The antibody Fv studied here covers a largely helical face of its target, a bacterial anti-sigma factor antagonist. This surface mixes small and hydrophobic residues with exposed basic side chains. All structures and binding effects described, however plausible, are computed and not measured.

Target: MELDVRATRENGVCVLELHGEVDVYTSPALKERLVAAIEDGCNDIVVALDGVGFIDSSGLGVLVGGLRRAKERGGAIRLVCTRDNILKIFRITGLDKVFPTFATLEEAKEF

Starting design: VH: QVQLVQSGAEVKKPGESVKVSCKASGYNFTSHFMHWVRQAPGQGLEWMGWILPAEDYAQYNEKFKGRVTITADKSTSTAYMELSSLRSEDTAVYYCARLDSTRVYWGQGTTVTVSS VL: DIQMTQSPSSLSASVGDRVTITCKASQNIDNDLAWYQQKPGKAPKLLISSASKLRSGVPSRFSGSGSGTDFTLTISSLQPEDFATYFCQQMYKLPPTFGQGTKVEIK

Predicted structure:
């Protein structure tokens, strides 16, 4: 039930690196950081999930809400993830077709 | 205990719409996907779409060509599925379901009959 | 979409018989397969998840096996209450898709 969110900005792209679990108890903290990044003018966001061991529908909801907010400003949210258990959650929900997902941060930063 | 209670049976004519409700209790409604699945007489189950109620965000089976709309009312913990431009082949039992990876809960089903 | 093909479509068997139902996926779905039992007028009941994990409260005569594309539901000793239709469902990717069902009739 713990989540650490580290934000950095690099070449006009904001990177949110997540470590821990994203559930009903931790997703409010993720939402706060994601909304803050968008409100600070960061419209192109990469969410790095390789440090995430578990994500439920609360966490997926935060990502969906964030994408909606970013798109209103002409931006996008992209994911970095190589963990099969997390990738499966996106695949079975169809959110893998909503969020472009990459194996490396370098790939996710490219246009 | 988790319960999904659906609205009663409907009889409709081709070209009309039907809106089926699904009231959820026994869990946090906004923290789980709600799915809609139908079953035509003598046939298998067919997924229609899901909604994530916290964000009022839904995805749909392309097969329905925009005829389906799935919504949620968080204040009443109720999901809705509306199917428009009804055809006779839309005659089916419609289920709401919470399809978690380890737990599955189904509503009792709502029979919708479309006859000319 | 991933097509799920069951066989047989129906079968008749006696109480005590061993019953085997197969399900084939049109592509690899790992072990992401569920088996349901459905009785007339009722919603489906989940029997097995993850291809082989028996759900709480489901009799031990039910078992599931397989991975990849080929899966099997076995009822080791058929009982009168097992008269029903059985469906497989892939839980690998959206849209979730179901087999067409196997109706089990007791002689």
């Amino acid at each position: 039930m713990e989540l650490d969110v580290r934000a950095t900005r690099e070449n006009g792209v904001c990177v949110l690196e997540l470590h821990g679990e994203v559930d009903v108890y931790t997703s409010p903290a993720l939402k706060e950081r994601l909304v803050a990044a968008i409100e600070d003018g960061c419209n192109d966001i990469v969410v790095a999930l390789d440090g995430v061991g578990f994500i439920d529908s609360s966490g997926l909801g935060v990502l969906v809400g964030g994408l909606r907010r970013a798109k209103e400003r002409g931006g996008a949210i992209r994911l970095v993830c190589t963990r099969d258990n997390i990738l499966k959650i996106f695949r079975i929900t169809g959110l893998d077709k909503v969020f472009p997902t990459f194996a490396t941060l370098e790939e996710a930063k490219e246009f | 205990q988790v319960q999904l209670v659906q609205s009663g049976a409907e009889v409709k004519k081709p070209g009309e719409s039907v809106k089926v409700s699904c009231k959820a209790s026994g869990y946090n409604f906004t923290s789980h996907f709600m799915h809609w699945v139908r079953q035509a007489p003598g046939q298998g189950l067919e997924w229609m779409g899901w909604i994530l109620p916290a964000e009022d965000y839904a995805q749909y089976n392309e097969k329905f060509k925009g005829r389906v709309t799935i919504t949620a009312d968080k204040s009443t913990s109720t999901a809705y599925m509306e199917l428009s431009s009804l055809r006779s082949e839309d005659t089916a039992v419609y289920y709401c379901a919470r399809l978690d990876s380890t737990r599955v809960y189904w509503g009792q089903g709502t029979t919708v009959t479309v006859s000319s | 979409d991933i097509q799920m093909t069951q066989s047989p479509s129906s079968l008749s068997a006696s109480v005590g018989d061993r019953v085997t139902i197969t399900c084939k996926a049109s592509q690899n779905i790992d072990n992401d397969l569920a088996w349901y039992q459905q009785k007339p007028g009722k919603a489906p009941k989940l029997l097995i998840s993850s291809a082989s994990k028996l759900r709480s409260g489901v009799p031990s005569r039910f078992s599931g096996s397989g991975s990849g594309t080929d899966f099997t539901l076995t009822i080791s000793s058929l009982q009168p209450e097992d008269f029903a239709t059985y469906f497989c469902q892939q839980m690998y990717k959206l849209p979730p898709t179901f087999g067409q069902g196997t109706k089990v009739e007791i002689k």

Heavy- and light-chain residues carry the prefixes H: and L:, target residues carry none, and numbering is sequential along each chain. At the outset, the heavy chain lies mainly along the helix from S57 to R68, the light chain lies against K88 to G94, and both reach T93. Each candidate is compared with its parent, the best design so far.

## Candidate 1: H:D56E and L:Y92E

H:D56 only grazes R68, whereas L:Y92 packs against R91 and forms a backbone hydrogen bond with it. Engineered into the parent, H:D56E and L:Y92E are predicted to loosen binding greatly. No reliable pose emerges. Lost aromatic packing may be responsible, but the two mutations cannot be separated.

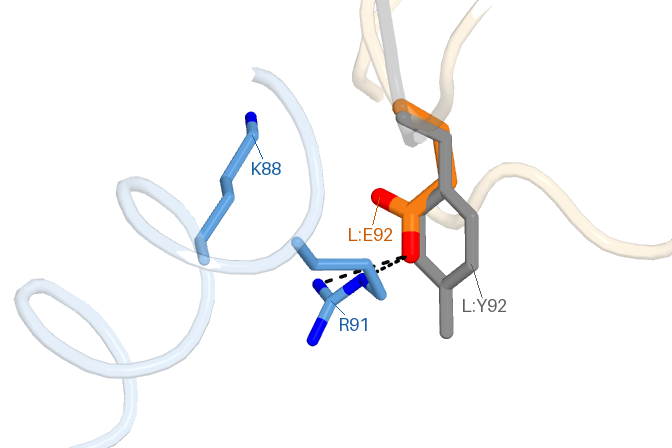
L:Y92E near K88 and R91, with the old side chain in gray, the new one in orange and target residues in blue. Only one of the repeated predictions is pictured each time, with dashes for its possible hydrogen bonds; the description keeps to bonds found in a majority of the models.

## Candidate 2: L:K93R

L:K93, in CDR-L3, packs against R91. Relative to the parent, L:K93R probably binds better in the model, and it is carried forward. The arginine keeps the packing and adds a salt bridge to D96. Its longer reach and broad guanidinium group plausibly outweigh the repulsion from nearby R91.

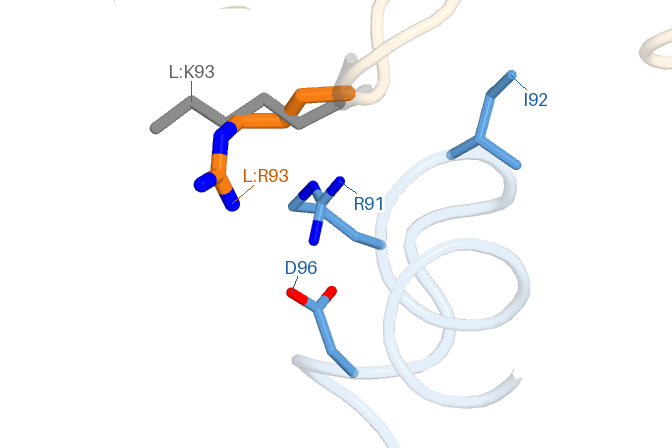
L:K93R with R91, I92 and D96.

## Candidate 3: L:D32W

L:D32, in CDR-L1, forms a salt bridge with K88. What L:D32W does to predicted binding is reduce it. Tryptophan packs against K88 but cannot pair with its charge, which suggests that this basic patch favors an acid over added surface.

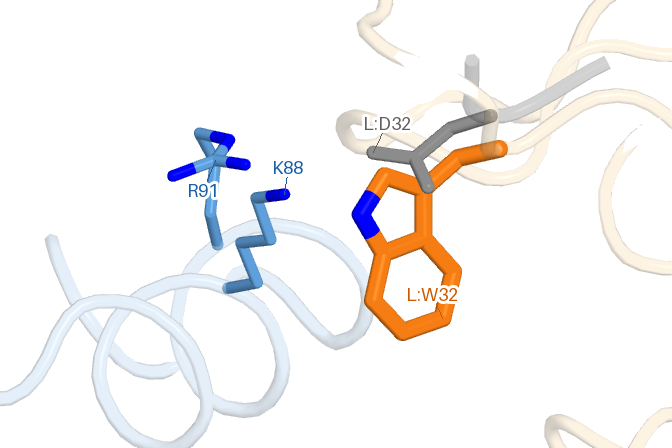
L:D32W with K88 and R91.

## Candidate 4: L:M91V and L:Y92W

L:M91 lies at the fringe of I92, and L:Y92 packs against and hydrogen-bonds to R91. Introduced together, L:M91V and L:Y92W are expected to preserve binding, and the parent is retained. Both new residues reproduce the old contacts, although H:L52 leaves G61. One aromatic ring can apparently stand in for another against R91.

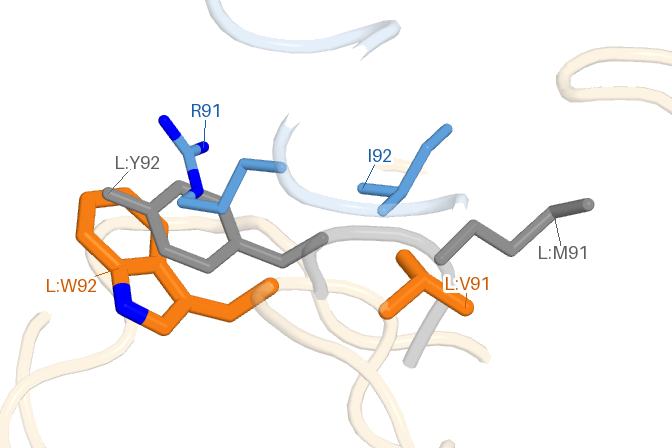
L:M91V and L:Y92W with R91 and I92.

## Candidate 5: L:D32P and L:L94W

L:D32 pairs with K88, while L:L94 packs against I92, T93 and G94 and shares a main-chain hydrogen bond with R91. Relative to the parent, the L:D32P and L:L94W candidate is predicted to bind worse. Proline makes no lasting contact, tryptophan keeps the leucine's partners except I92, and H:L52 leaves G61. The missing salt bridge is a likely cost, though the larger ring may also fit poorly.

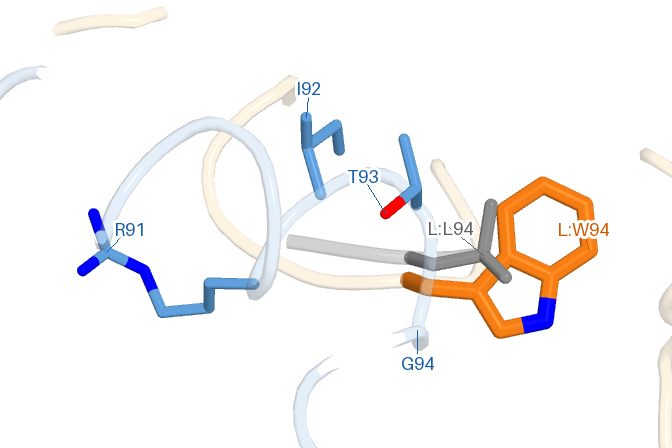
L:L94W with R91, I92, T93 and G94.

## Candidate 6: H:S31H, H:S101L and L:P96Y

H:S31 forms a backbone hydrogen bond with S57, while neither H:S101 nor L:P96 holds a steady contact. The computed effect of H:S31H, H:S101L and L:P96Y is to improve binding, and all three enter the parent. Histidine keeps the S57 bond and reaches V24, leucine packs against I92, and tyrosine hydrogen-bonds to the I92 backbone. Covering more hydrophobic surface seems to outweigh the loss of the bond between L:L94 and R91, although no single mutation can be credited.

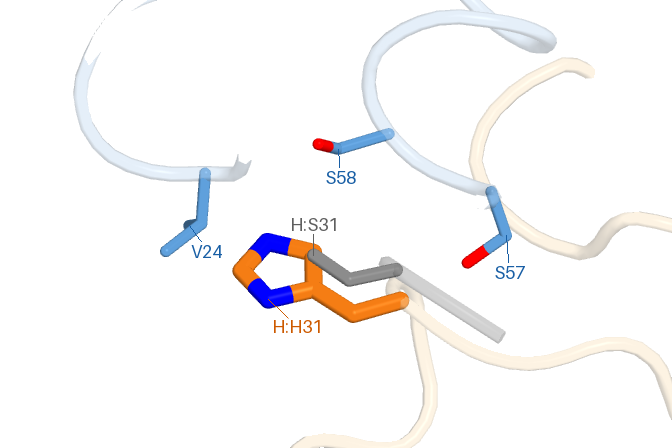
H:S31H with V24, S57 and S58.

## Candidate 7: H:D100E and H:V104S

H:D100 and H:V104 lie in CDR-H3 without consistently touching the target. Engineered into the parent, H:D100E and H:V104S tighten predicted binding, and both are kept. Neither new residue engages the target, so direct contacts do not explain the gain. An effect on the shape of the loop is possible.

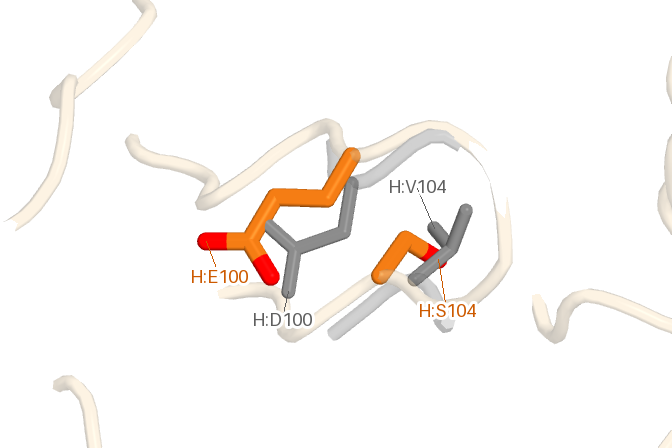
H:D100E and H:V104S, with no target residue close enough to be drawn.

## Candidate 8: H:F33Y

H:F33, in CDR-H1, packs against S57, L60 and T93. Relative to the parent, H:F33Y is expected to bind far worse. Tyrosine touches the same residues, but its neighbors shift: H:W50 cedes L95 to H:Y57, H:E55 leaves G65, and H:Q59 bonds to the T93 backbone. These exchanges hardly account for so large a loss. The added hydroxyl may be difficult to accommodate in a snug, mostly nonpolar site.

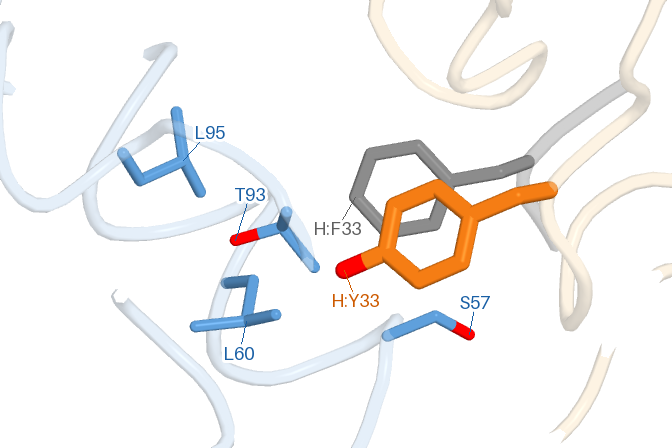
H:F33Y with S57, L60, T93 and L95.

## Candidate 9: H:F33Y, H:L52I and H:L101M

Here H:F33Y is combined with H:L52I and H:L101M, replacing leucines that rest on G61 and on K88 and I92, respectively. What this combination does to modelled binding is reduce it sharply. The tyrosine again keeps its partners, isoleucine moves from G61 to L60, and methionine retains K88 but loses I92. Since H:F33Y is heavily penalized alone, it may suffice to explain the result, and the other mutations evidently do not rescue it.

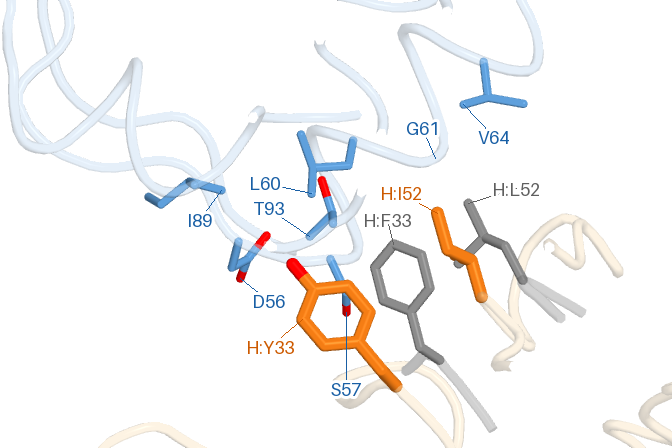
H:F33Y and H:L52I with target residues including S57, L60, G61 and T93.

## Candidate 10: H:H31Y and H:Y57E

H:H31 packs against V24 and bonds to S57, and H:Y57 rests on V64. Built into the parent, H:H31Y and H:Y57E are predicted to weaken binding. The new tyrosine keeps the S57 bond but trades V24 for S58. The glutamate still touches V64 and gains a salt bridge to R68, while H:Q59 bonds to the G94 backbone. These polar gains apparently fail to repay the loss of ring packing on the valines.

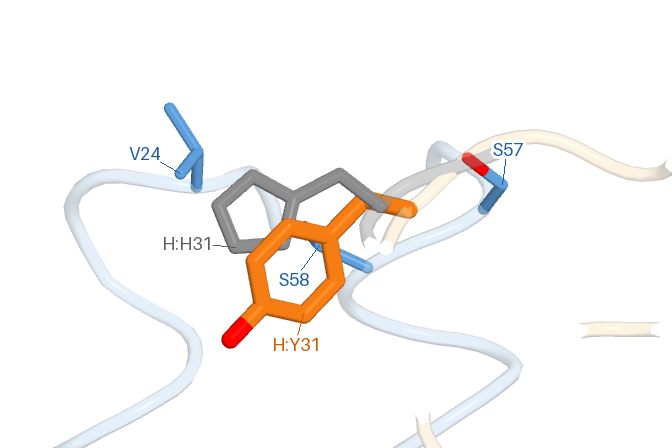
H:H31Y with V24, S57 and S58.

## Candidate 11: H:E55L

H:E55, in CDR-H2, lies across G61, V64 and G65 and forms a salt bridge with R68. Relative to the parent, H:E55L probably binds far worse, according to the prediction. The complex no longer settles into a credible pose. Leucine offers nonpolar surface but no charge, so pairing with R68 likely helps to anchor this loop.

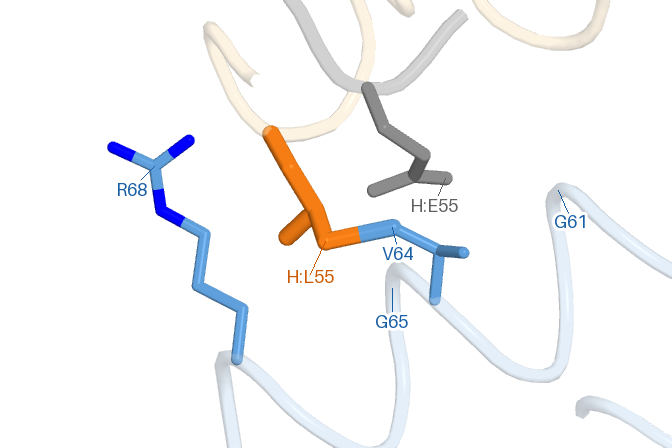
H:E55L with G61, V64, G65 and R68.

## Candidate 12: H:W50T, L:M91L and L:Y92W

H:W50 hydrogen-bonds to the T93 backbone and packs against L95, L:M91 skims I92, and L:Y92 engages R91. Together, H:W50T, L:M91L and L:Y92W reduce computed binding. The light-chain contacts persist, but threonine falls short of the target. H:Y57 and H:Q59 take over L95 and T93, while H:H31 loses V24 and H:F33 loses L60. Because similar light-chain changes are tolerated in candidate 4, removal of the H:W50 indole is the likeliest cause.

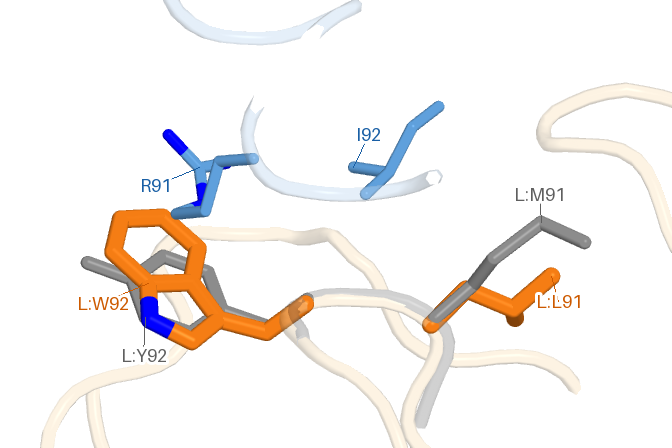
L:M91L and L:Y92W with R91 and I92.

## Candidate 13: H:H31A and L:Y92L

The ring of H:H31 meets V24 and that of L:Y92 meets R91. Engineered into the parent, H:H31A and L:Y92L are expected to loosen binding severely. Alanine remains bonded to S57 but loses V24, leucine retains the R91 contacts, and H:W50 leaves L95. Leucine may be a poorer partner for arginine than an aromatic ring, though the modest contact changes do not fully explain the size of the loss.

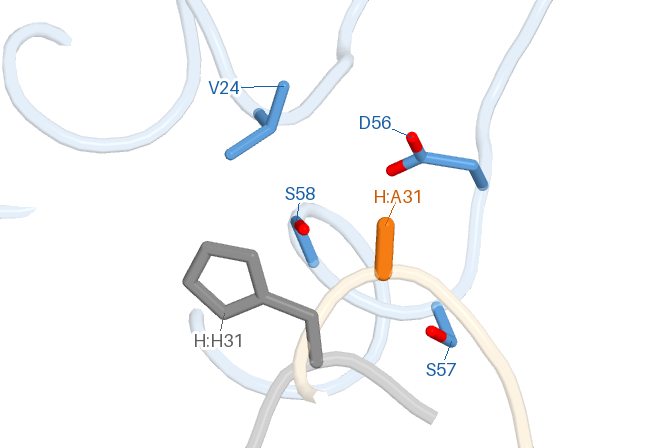
H:H31A with V24, D56, S57 and S58.

## Candidate 14: H:L101R and L:D32S

H:L101 packs against K88 and I92, and in the present parent L:D32 forms salt bridges with both K88 and R91. Relative to the parent, the H:L101R and L:D32S candidate is predicted to bind far worse. Arginine holds only I92, and serine merely brushes R91. Removing an acid while adding a base beside this positive patch probably spoils the charge complementarity.

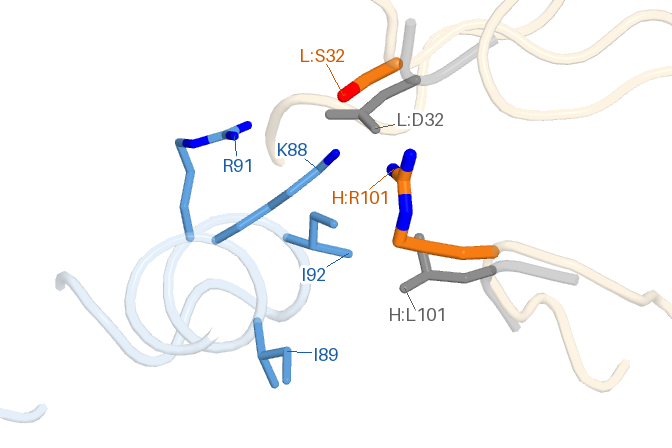
H:L101R and L:D32S with K88, I89, R91 and I92.

## Candidate 15: L:N31K and L:L94F

L:N31 makes slight contact with K88, and L:L94 packs against T93 and G94. What L:N31K and L:L94F do to predicted binding is diminish it. Lysine finds no stable partner. Phenylalanine keeps the packing and restores the main-chain bond to R91, but H:L101 loses its packing on I92 and L:Y96 its hydrogen bond there. The ring may displace these neighbors, and the lysine may be repelled by K88.

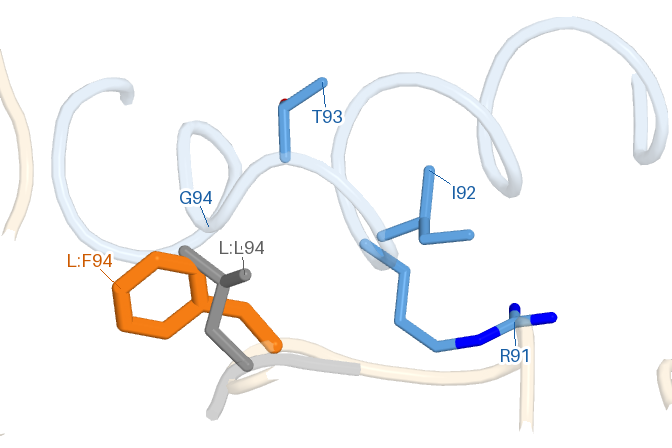
L:L94F with R91, I92, T93 and G94.

## Candidate 16: H:L52T, H:E55S and H:Y57I

In CDR-H2, H:L52 covers G61, H:Y57 covers V64, and H:E55 runs along the same helix to pair with R68. Introduced into the parent, H:L52T, H:E55S and H:Y57I loosen modelled binding drastically. No dependable pose is found. Loss of the glutamate could be enough, as in candidate 11, although smaller neighbors may compound it.

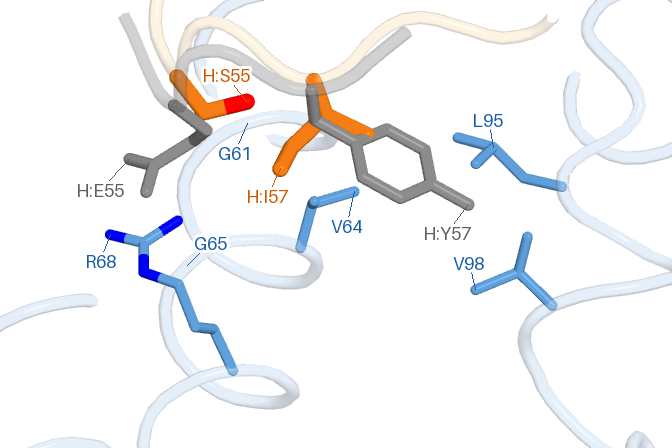
H:E55S and H:Y57I with target residues including G61, V64, G65 and R68.

## Candidate 17: H:N28T and L:R93K

H:N28 has no persistent target contact, while L:R93 packs against R91, close to the like charges of R91 and K97. Relative to the parent, the H:N28T and L:R93K candidate is expected to bind worse. Threonine also stays clear of the target, and lysine only just reaches R91. The result agrees with candidate 2. Since the D96 salt bridge is absent in this parent, arginine's advantage may lie partly in its packing against R91.

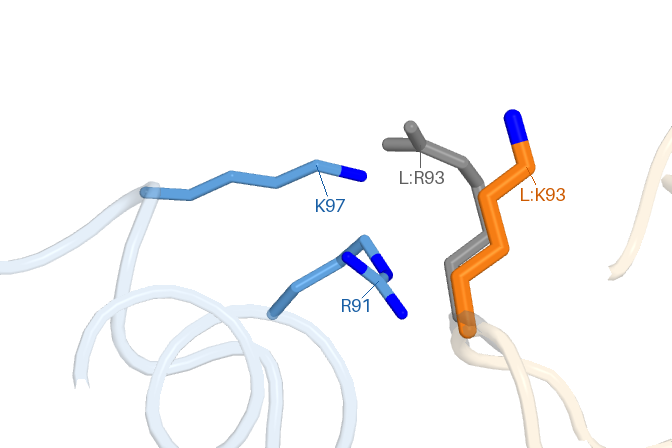
L:R93K with R91 and K97.

## The resulting design

The best design overall is candidate 7, which carries H:S31H, H:D100E, H:S101L, H:V104S, L:K93R and L:P96Y. It is predicted to bind far better than the starting design, with a confidently modelled interface.

Final design: VH: QVQLVQSGAEVKKPGESVKVSCKASGYNFTHHFMHWVRQAPGQGLEWMGWILPAEDYAQYNEKFKGRVTITADKSTSTAYMELSSLRSEDTAVYYCARLELTRSYWGQGTTVTVSS VL: DIQMTQSPSSLSASVGDRVTITCKASQNIDNDLAWYQQKPGKAPKLLISSASKLRSGVPSRFSGSGSGTDFTLTISSLQPEDFATYFCQQMYRLPYTFGQGTKVEIK

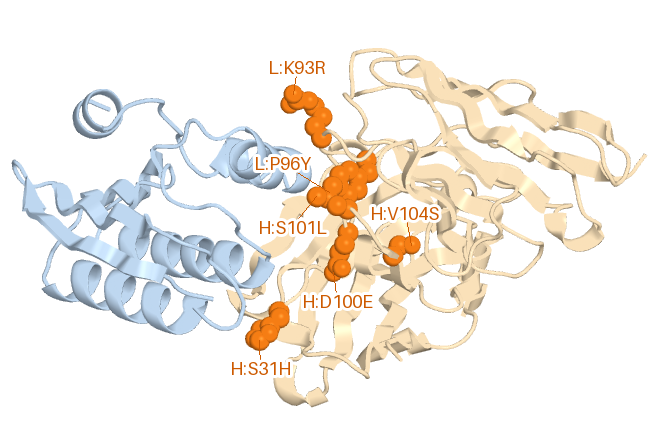
The whole final complex, with the target in pale blue, the binder in pale orange and side chains that differ from the start as orange spheres.

The predictions favor a binder with a nonpolar center flanked by acids. The center calls for phenylalanine at H:33 against L60 and T93 and, less certainly, tryptophan at H:50 against T93 and L95. On one flank, glutamate at H:55 pairs with R68, accompanied by H:L52 and H:Y57. On the other, aspartate at L:32 meets K88 and R91, with an aromatic ring at L:92 and arginine at L:93 against R91. Histidine at H:31, leucine at H:101 and tyrosine at L:96 are favored as a group, extending coverage to V24 and I92, while H:E100 and H:S104 help as a pair without direct contact.

The clearest things to avoid are a hydroxyl on the H:33 ring and the loss of either flanking acid. Bulky aromatics at L:94 and new positive charges near K88 also appear unfavorable, although they are tested only alongside other mutations.